# Shaping a nanobody against the growth inhibitor PemK

The surface of PemK considered here consists of a helix near the end of the chain and the loops beside it. It mixes hydrophobic side chains with acidic and basic ones. The binder is a 115-residue nanobody with three binding loops, CDR1, CDR2 and CDR3.

Target sequence: MRGDVYVVPTTRGARGHEQRGPRLGVVVQADDLPLSTVVLAPTSRSAPPRIFRPEVQIAGERTCVLVEQLRTVDVGRLGPLVGHLDLADQRSVDLALELVLGLDRPGNG

Starting nanobody: QLQLVESGGGLVQAGGSMRLSCAASRNVRLLLAGWHRQAPGKQRELVAKIASRGTLYADSVKGRFTISRDNTKNTVYLQMNSLKVEDTAVYYCAAAISRDLPDYWGQGTQVTVSS

Modelled complex:
Amino acid sequence: MRGDVYVVPTTRGARGHEQRGPRLGVVVQADDLPLSTVVLAPTSRSAPPRIFRPEVQIAGERTCVLVEQLRTVDVGRLGPLVGHLDLADQRSVDLALELVLGLDRPGNG
Amino acid sequence: QLQLVESGGGLVQAGGSMRLSCAASRNVRLLLAGWHRQAPGKQRELVAKIASRGTLYADSVKGRFTISRDNTKNTVYLQMNSLKVEDTAVYYCAAAISRDLPDYWGQGTQVTVSS
């Protein structure tokens, strides 16, 4: 479901020695797509702030969603469900995706 | 040097209204824009954002503040109504101008709400 937060596999599997915060991903894929993969945006508590990295609440903790670093993950490789973004946080992610994906078309100048 | 410029801040009585404006020092469109505020001794917090397809507000300002855009002037506004003493802060405009440049921030404008 869009807005669900999963534990996701590491970006480079063989790099287990890197010290990072929890490896979580926010589902940004539309519901009702009959696919075996899911598109997610990873989160980070340490990444530099950017206007397109919305700060959201996951399991009682504030973190940033890295919408510029989208991943596709096989559904069978997802870890546990750990949370779901509230509507305001999902809205903030949507506004950031609009910018990152170039959906702010010429009609807005 | 491209800079974001805020205007419209100042002193206002509680219950009053004020409008902040934000534009770049050159006439360029602000892509994803927002207002943040920082009260003394507090962390900077998001107040509102605007993109081409919608807006977002912090819970503390919903129903009282409105973010809007004038595409002919490439200016973003924050209309603040029903102001409270707790809205007192320095208000900063932030925006992306292009996808491959860093975010731009204004110098801030003081808003002081007296009881």

Residues are numbered sequentially along each chain, not by an antibody convention. Both the structures and the effects of each substitution are computed, not measured. Every design is made from the best design so far and compared with it.

## Design 1: G54S + L56A

In CDR2, Gly54 gains a small polar side chain and Leu56 shrinks to alanine. The starting nanobody has no reliable placement on PemK, so their original contacts are unknown. Carrying G54S + L56A, the binder is predicted to interact more weakly than the start. Its placement is also uncertain, and neither substitution can be singled out.

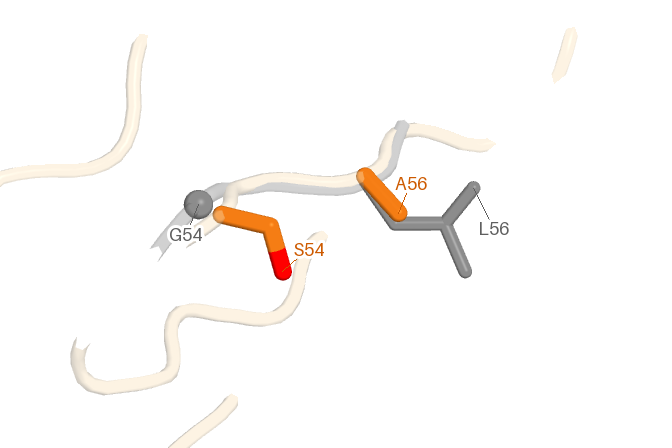
G54S + L56A, with the old binder laid onto the new pose, old side chains gray and new ones orange; target residues, blue elsewhere, are too distant to draw. These views use one predicted model apiece and draw its polar contacts as dashes; a bond that most other predictions lack is treated as absent in the text.

## Design 2: A33M + R99S

Ala33 in CDR1 grows to methionine, and Arg99 in CDR3 gives up its charge; neither has known contacts. The pair leaves the nanobody a weaker predicted binder. No dependable structure emerges to explain why.

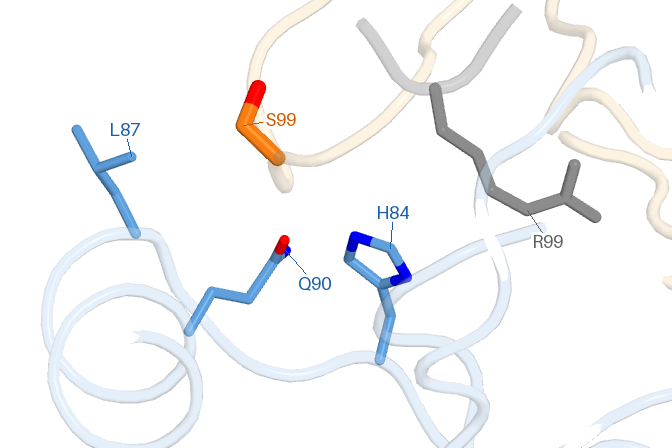
R99S near the target's His84, Leu87 and Gln90, with the old binder laid onto the new pose.

## Design 3: L56Y

The binder's Leu56, its partners still unknown, becomes a larger, aromatic tyrosine. Compared with the start, L56Y is predicted to reduce affinity. The pose remains unresolved, as does the cause.

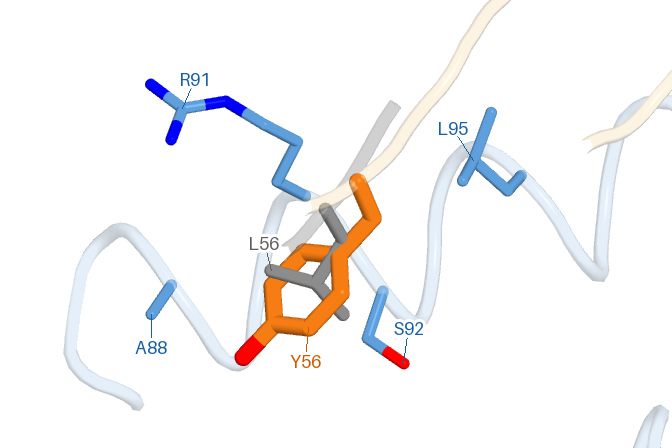
L56Y beside the target's Ala88, Arg91, Ser92 and Leu95.

## Design 4: A51V + R53Y

Two CDR2 residues without established contacts change, Ala51 to branched valine and Arg53 to uncharged tyrosine. With both, the binder forms a weaker modelled interaction than the start. Again, there are no trustworthy contacts to interpret.

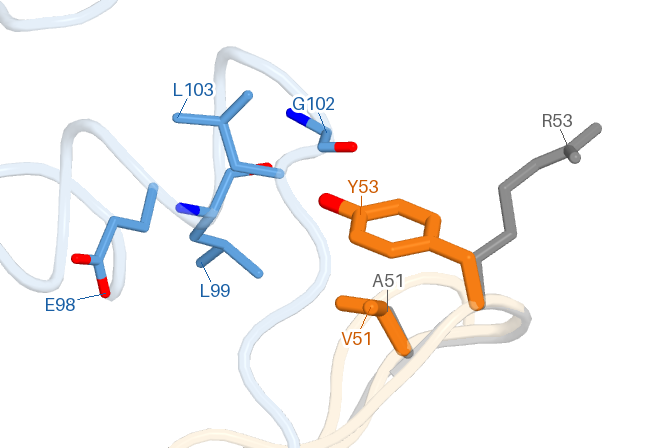
A51V + R53Y near the target's Glu98, Leu99, Gly102 and Leu103, with the old binder laid onto the new pose.

## Design 5: L31N

Leu31 in CDR1, also without known partners, becomes asparagine, similar in size but polar. L31N leaves the nanobody a stronger predicted binder and is carried forward.

The complex now has a well-defined pose. Asn31 lies against the target's Leu99 and Asp104 and hydrogen-bonds to the latter. An amide can donate a hydrogen bond to a carboxylate, which leucine cannot, and this probably helps locate CDR1.

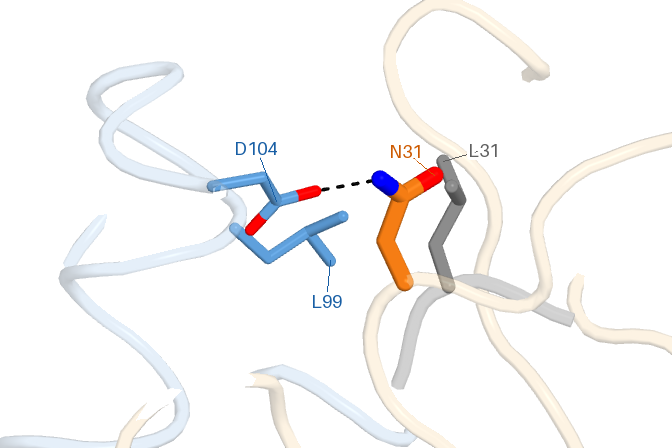
L31N beside the target's Leu99 and Asp104.

## Design 6: L56V

The binder's Leu56, which now rests on Ala88, Arg91 and Ser92 of the target helix, is shortened to valine. Against the best design so far, L56V is predicted to reduce affinity.

Val56 keeps Arg91 and Ser92 but no longer reaches Ala88. The binder's Lys49 and Arg99 gain contacts, while hydrogen bonds disappear from its Asn31 to the target's Asp104, and from its Ser52 and Arg53 backbone to the target's Glu98. These losses may outweigh the gains.

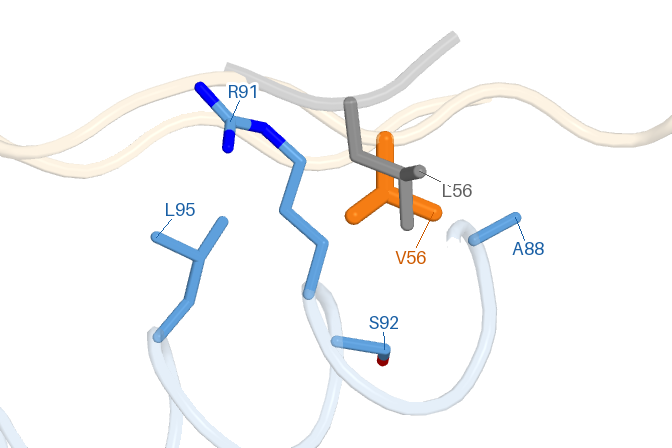
L56V with the target's Ala88, Arg91, Ser92 and Leu95.

## Design 7: D103E

Asp103 in CDR3 sits against the target's Arg50 and Ile51, forming a salt bridge with the arginine and a hydrogen bond to the isoleucine's backbone. Glutamate keeps the charge and adds a methylene. Carrying D103E, the binder has a far weaker predicted interaction.

It can no longer be placed reliably. Charge alone seems insufficient: aspartate's shorter reach may be what lets it satisfy both partners.

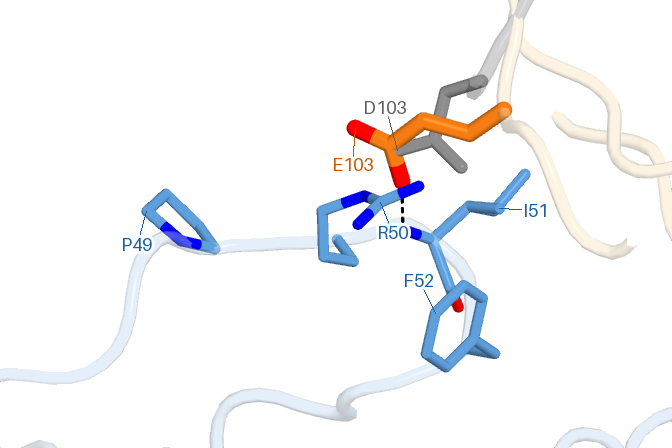
D103E beside the target's Pro49, Arg50, Ile51 and Phe52.

## Design 8: R29Y + K49E

Arg29 in CDR1 grazes the target's Asp104 and Arg105, while Lys49 in CDR2 hydrogen-bonds to the target's Ser92. R29Y + K49E leaves the nanobody a much weaker predicted binder, without a settled pose.

Removing one positive charge and reversing another may suit this partly acidic surface poorly, but the two effects cannot be separated.

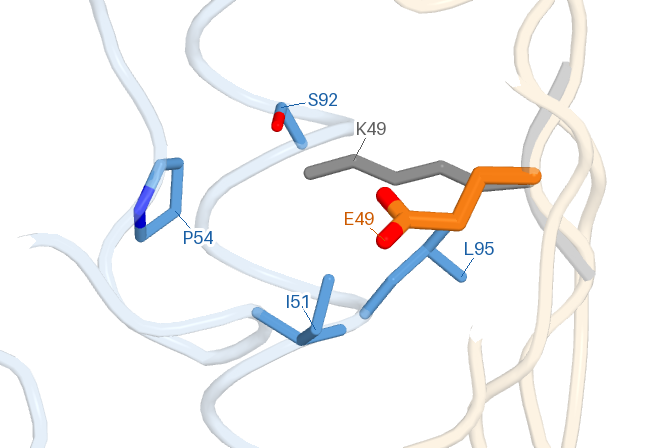
K49E near the target's Ile51, Pro54, Ser92 and Leu95, with the variant laid onto the earlier design's pose.

## Design 9: K49Y

The binder's Lys49 now changes alone, trading the amine that bonds to the target's Ser92 for a phenol ring. K49Y is predicted to roughly preserve affinity and is not carried forward.

The nanobody adopts a different pose, with Tyr49 against the target's Ile51. New packing may offset the lost hydrogen bond, although the changed pose blurs the comparison.

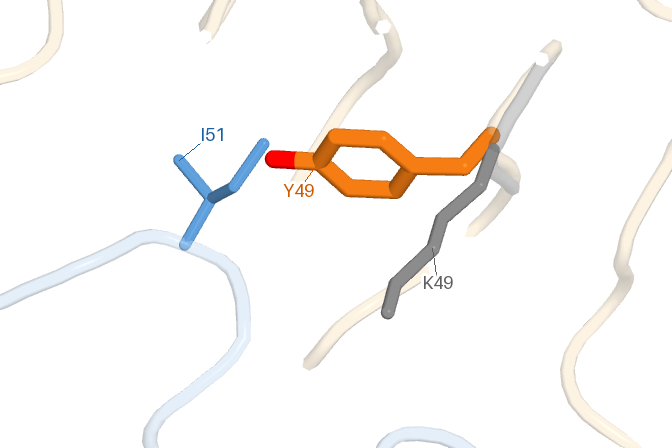
K49Y and the target's Ile51, with the old binder laid onto the new pose.

## Design 10: L56V + I97P

Valine again replaces the binder's Leu56, which contacts the target's Ala88, Arg91 and Ser92. In CDR3, proline replaces Ile97, which only brushes the target's Leu99. Carrying both, the binder forms a stronger predicted interaction than the best design so far, and both are kept.

Val56 contacts only Arg91, and Pro97 still just brushes Leu99. The binder's Arg99 now lies against the target's Val100 and bonds to its backbone, while its Lys49 trades the Ser92 bond for packing on the target's Leu95. Since L56V alone is unfavorable, the gain points to proline, which may stiffen CDR3 in a useful shape.

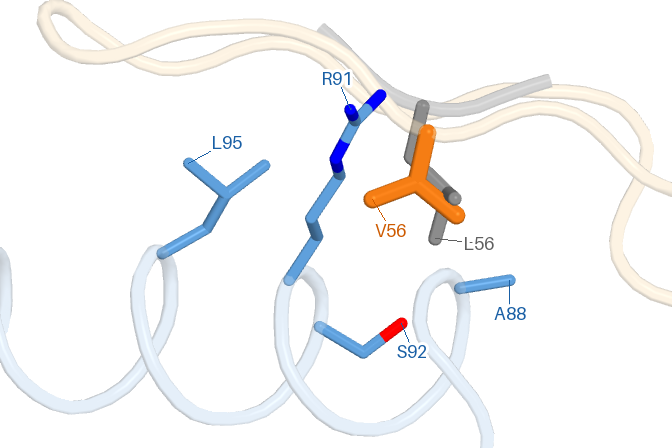
L56V facing the target's Ala88, Arg91, Ser92 and Leu95.

## Design 11: R53I

Arg53 in CDR2 leans on the target's Glu98 and hydrogen-bonds to it through its own backbone. R53I makes the nanobody a stronger predicted binder and is carried forward.

Ile53 spreads across the target's Asp94, Leu95 and Glu98. The binder's Leu32 and Lys49 gain packing on the target's Leu95 and Ser92, respectively, and its Arg99 bonds to the target's Glu68 backbone. Arginine makes no salt bridge here despite the nearby acids, so a compact hydrophobic group probably fits the helix better.

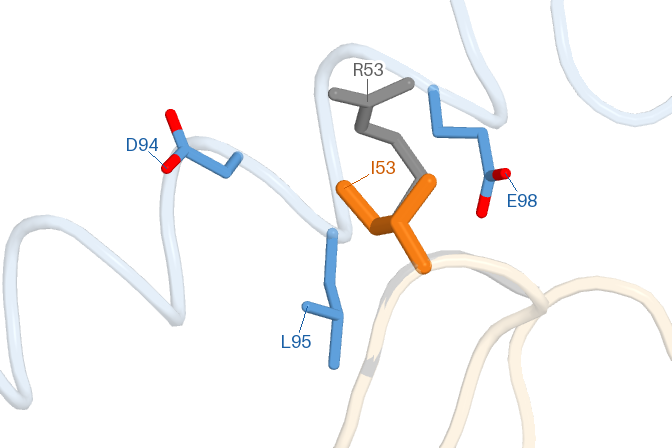
R53I with the target's Asp94, Leu95 and Glu98.

## Design 12: R29Y + D103K

The binder's Arg29 now hydrogen-bonds to the backbone of the target's Asp104, and its Asp103 still holds the target's Arg50 and Ile51. R29Y + D103K is predicted to reduce affinity sharply.

The pose becomes uncertain. Lysine would put a positive charge beside Arg50, a plausible source of repulsion, though R29Y may also contribute.

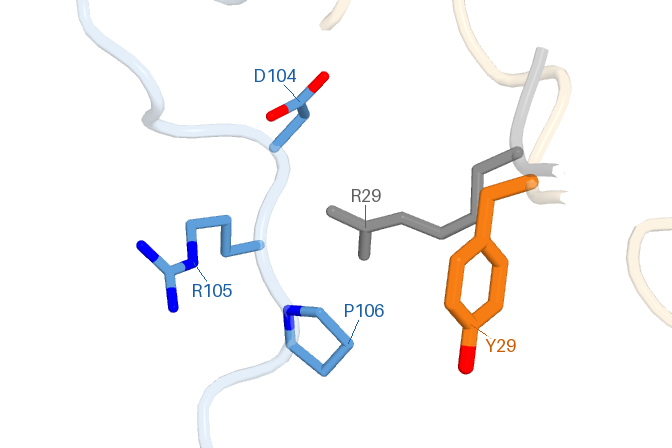
R29Y near the target's Asp104, Arg105 and Pro106, with the variant laid onto the earlier design's pose.

## Design 13: A51L

Ala51 in CDR2, whose methyl group meets the target's Leu95, grows to leucine. With A51L, the modelled interaction is far weaker than that of the best design so far.

No reliable pose remains. Alanine probably fills the available space already, so leucine would push CDR2 off the helix.

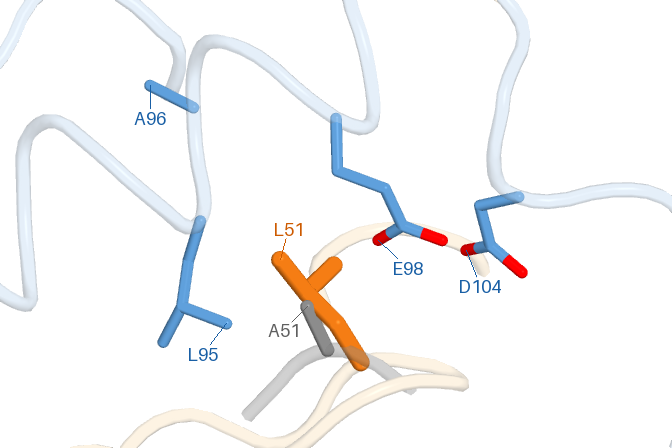
A51L with the target's Leu95, Ala96, Glu98 and Asp104.

## Design 14: V56Q

The binder's Val56, resting on the target's Arg91, becomes a longer, polar glutamine. V56Q leaves the nanobody a weaker predicted binder.

Gln56 hydrogen-bonds to the target's Ala88 backbone and to Ser92, and packs against Ser92 instead of Arg91. New hydrogen bonds need not help: these may fail to repay the cost of stripping water from a flexible amide.

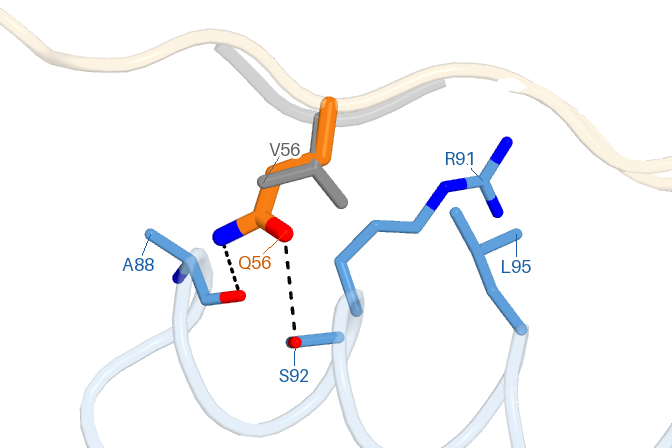
V56Q beside the target's Ala88, Arg91, Ser92 and Leu95.

## Design 15: I53R + G54S

In CDR2, Ile53 covers the target's Asp94, Leu95 and Glu98, and Gly54 skims that same leucine. I53R + G54S is predicted to reduce affinity greatly.

The pose shifts, with Arg53 forming a salt bridge to the target's Asp104 and Ser54 bonding to Glu98. The binder's Arg29 and Asn31 lose their hydrogen bonds to Asp104, and its Lys49 leaves the target's Ser92. The new polar contacts appear to displace a better arrangement. Design 11 suggests that arginine accounts for some of the loss, but serine's share is unknown.

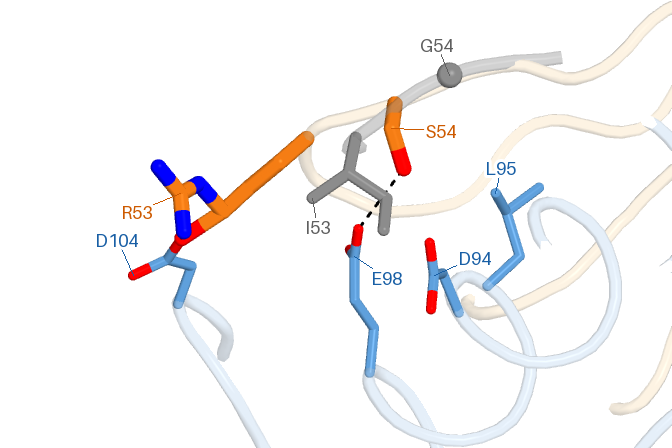
I53R + G54S with the target's Asp94, Leu95, Glu98 and Asp104.

## Design 16: L32W + A96V

Leu32 in CDR1 nestles among the target's Ile51, Phe52, Leu95 and Leu99, and Ala96 in CDR3 also meets Ile51. Enlarging both with L32W + A96V leaves a much weaker predicted binder.

Its placement is no longer dependable. Crowding of this hydrophobic patch is a likely cause, from either substitution or both.

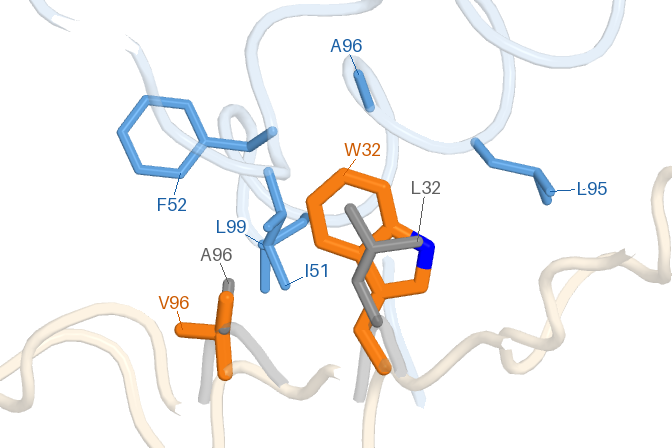
L32W + A96V with the target's Ile51, Phe52, Leu95, Ala96 and Leu99.

## Design 17: A95Y

Ala95 in CDR3 makes only glancing contact with the target's Ile51. Compared with the best design so far, A95Y is predicted to reduce affinity.

Tyr95 still scarcely reaches Ile51. The binder's Arg99 gains packing on the target's Phe52 but loses its bonds to the target's backbone at Glu68 and Val100, suggesting that the added bulk disturbs CDR3.

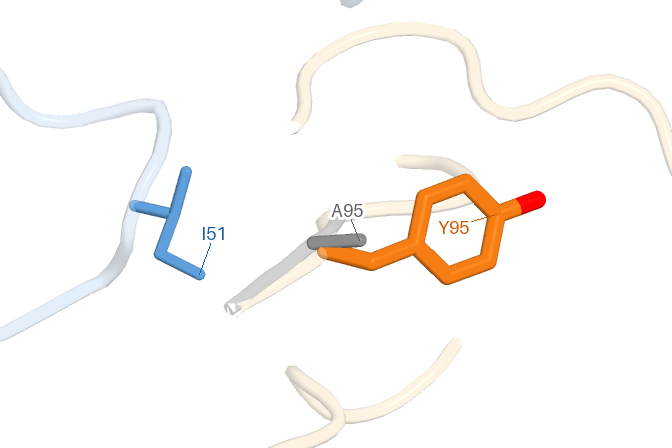
A95Y beside the target's Ile51.

## Design 18: R29N + D103Y

The binder's Arg29 bonds to the target's Asp104 backbone, and its Asp103 engages the target's Arg50 and Ile51. Carrying R29N + D103Y, the binder forms a far weaker predicted interaction.

The pose is unresolved. Tyrosine cannot form the salt bridge to Arg50, a likely cost, although R29N is not tested separately.

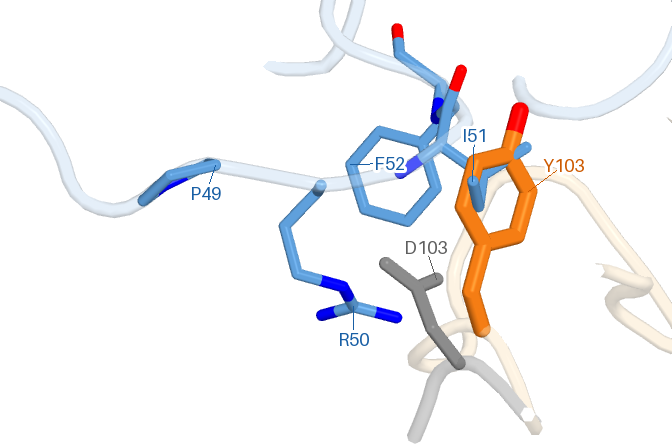
D103Y near the target's Pro49, Arg50, Ile51 and Phe52, with the variant laid onto the earlier design's pose.

## What PemK wants from a binder

The best design overall is design 11, carrying L31N + R53I + L56V + I97P. It has a confidently modelled interface and is predicted to bind far better than the start.

Final nanobody: QLQLVESGGGLVQAGGSMRLSCAASRNVRLNLAGWHRQAPGKQRELVAKIASIGTVYADSVKGRFTISRDNTKNTVYLQMNSLKVEDTAVYYCAAAPSRDLPDYWGQGTQVTVSS

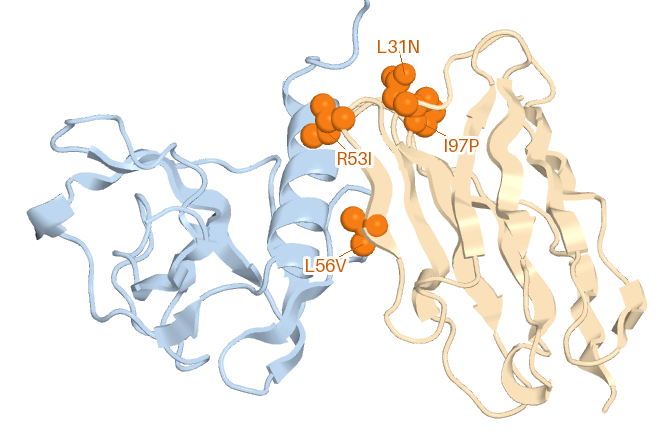
The whole final complex, with the target pale blue, the binder pale orange and side chains that differ from the start as orange spheres.

The predictions favor a closely fitted hydrophobic center. The binder's Leu32 spans the target's Ile51, Phe52, Leu95 and Leu99, while its Ala94, Ala96 and framework Trp105 gather around Ile51. Against the target helix, they favor a small Ala51 and a hydrophobic Ile53 in CDR2. At binder position 56, valine fares better than glutamine, but it displaces leucine only when accompanied by Pro97.

Around this center, they favor precisely placed polar groups. The binder's Asp103 pairs with the target's Arg50 and Ile51 backbone, and its Asn31 and Arg29 bond to the target's Asp104. Its Ser52 engages the target's Glu98, and its Arg99 reaches the target's backbone at Glu68 and Val100.

The predictions disfavor extra bulk at binder positions 51 and 95, or at 32 and 96 together, and new polar contacts gained at the expense of helix packing. Every design that replaces the binder's Asp103 is predicted to bind far more weakly, even the one that keeps its charge.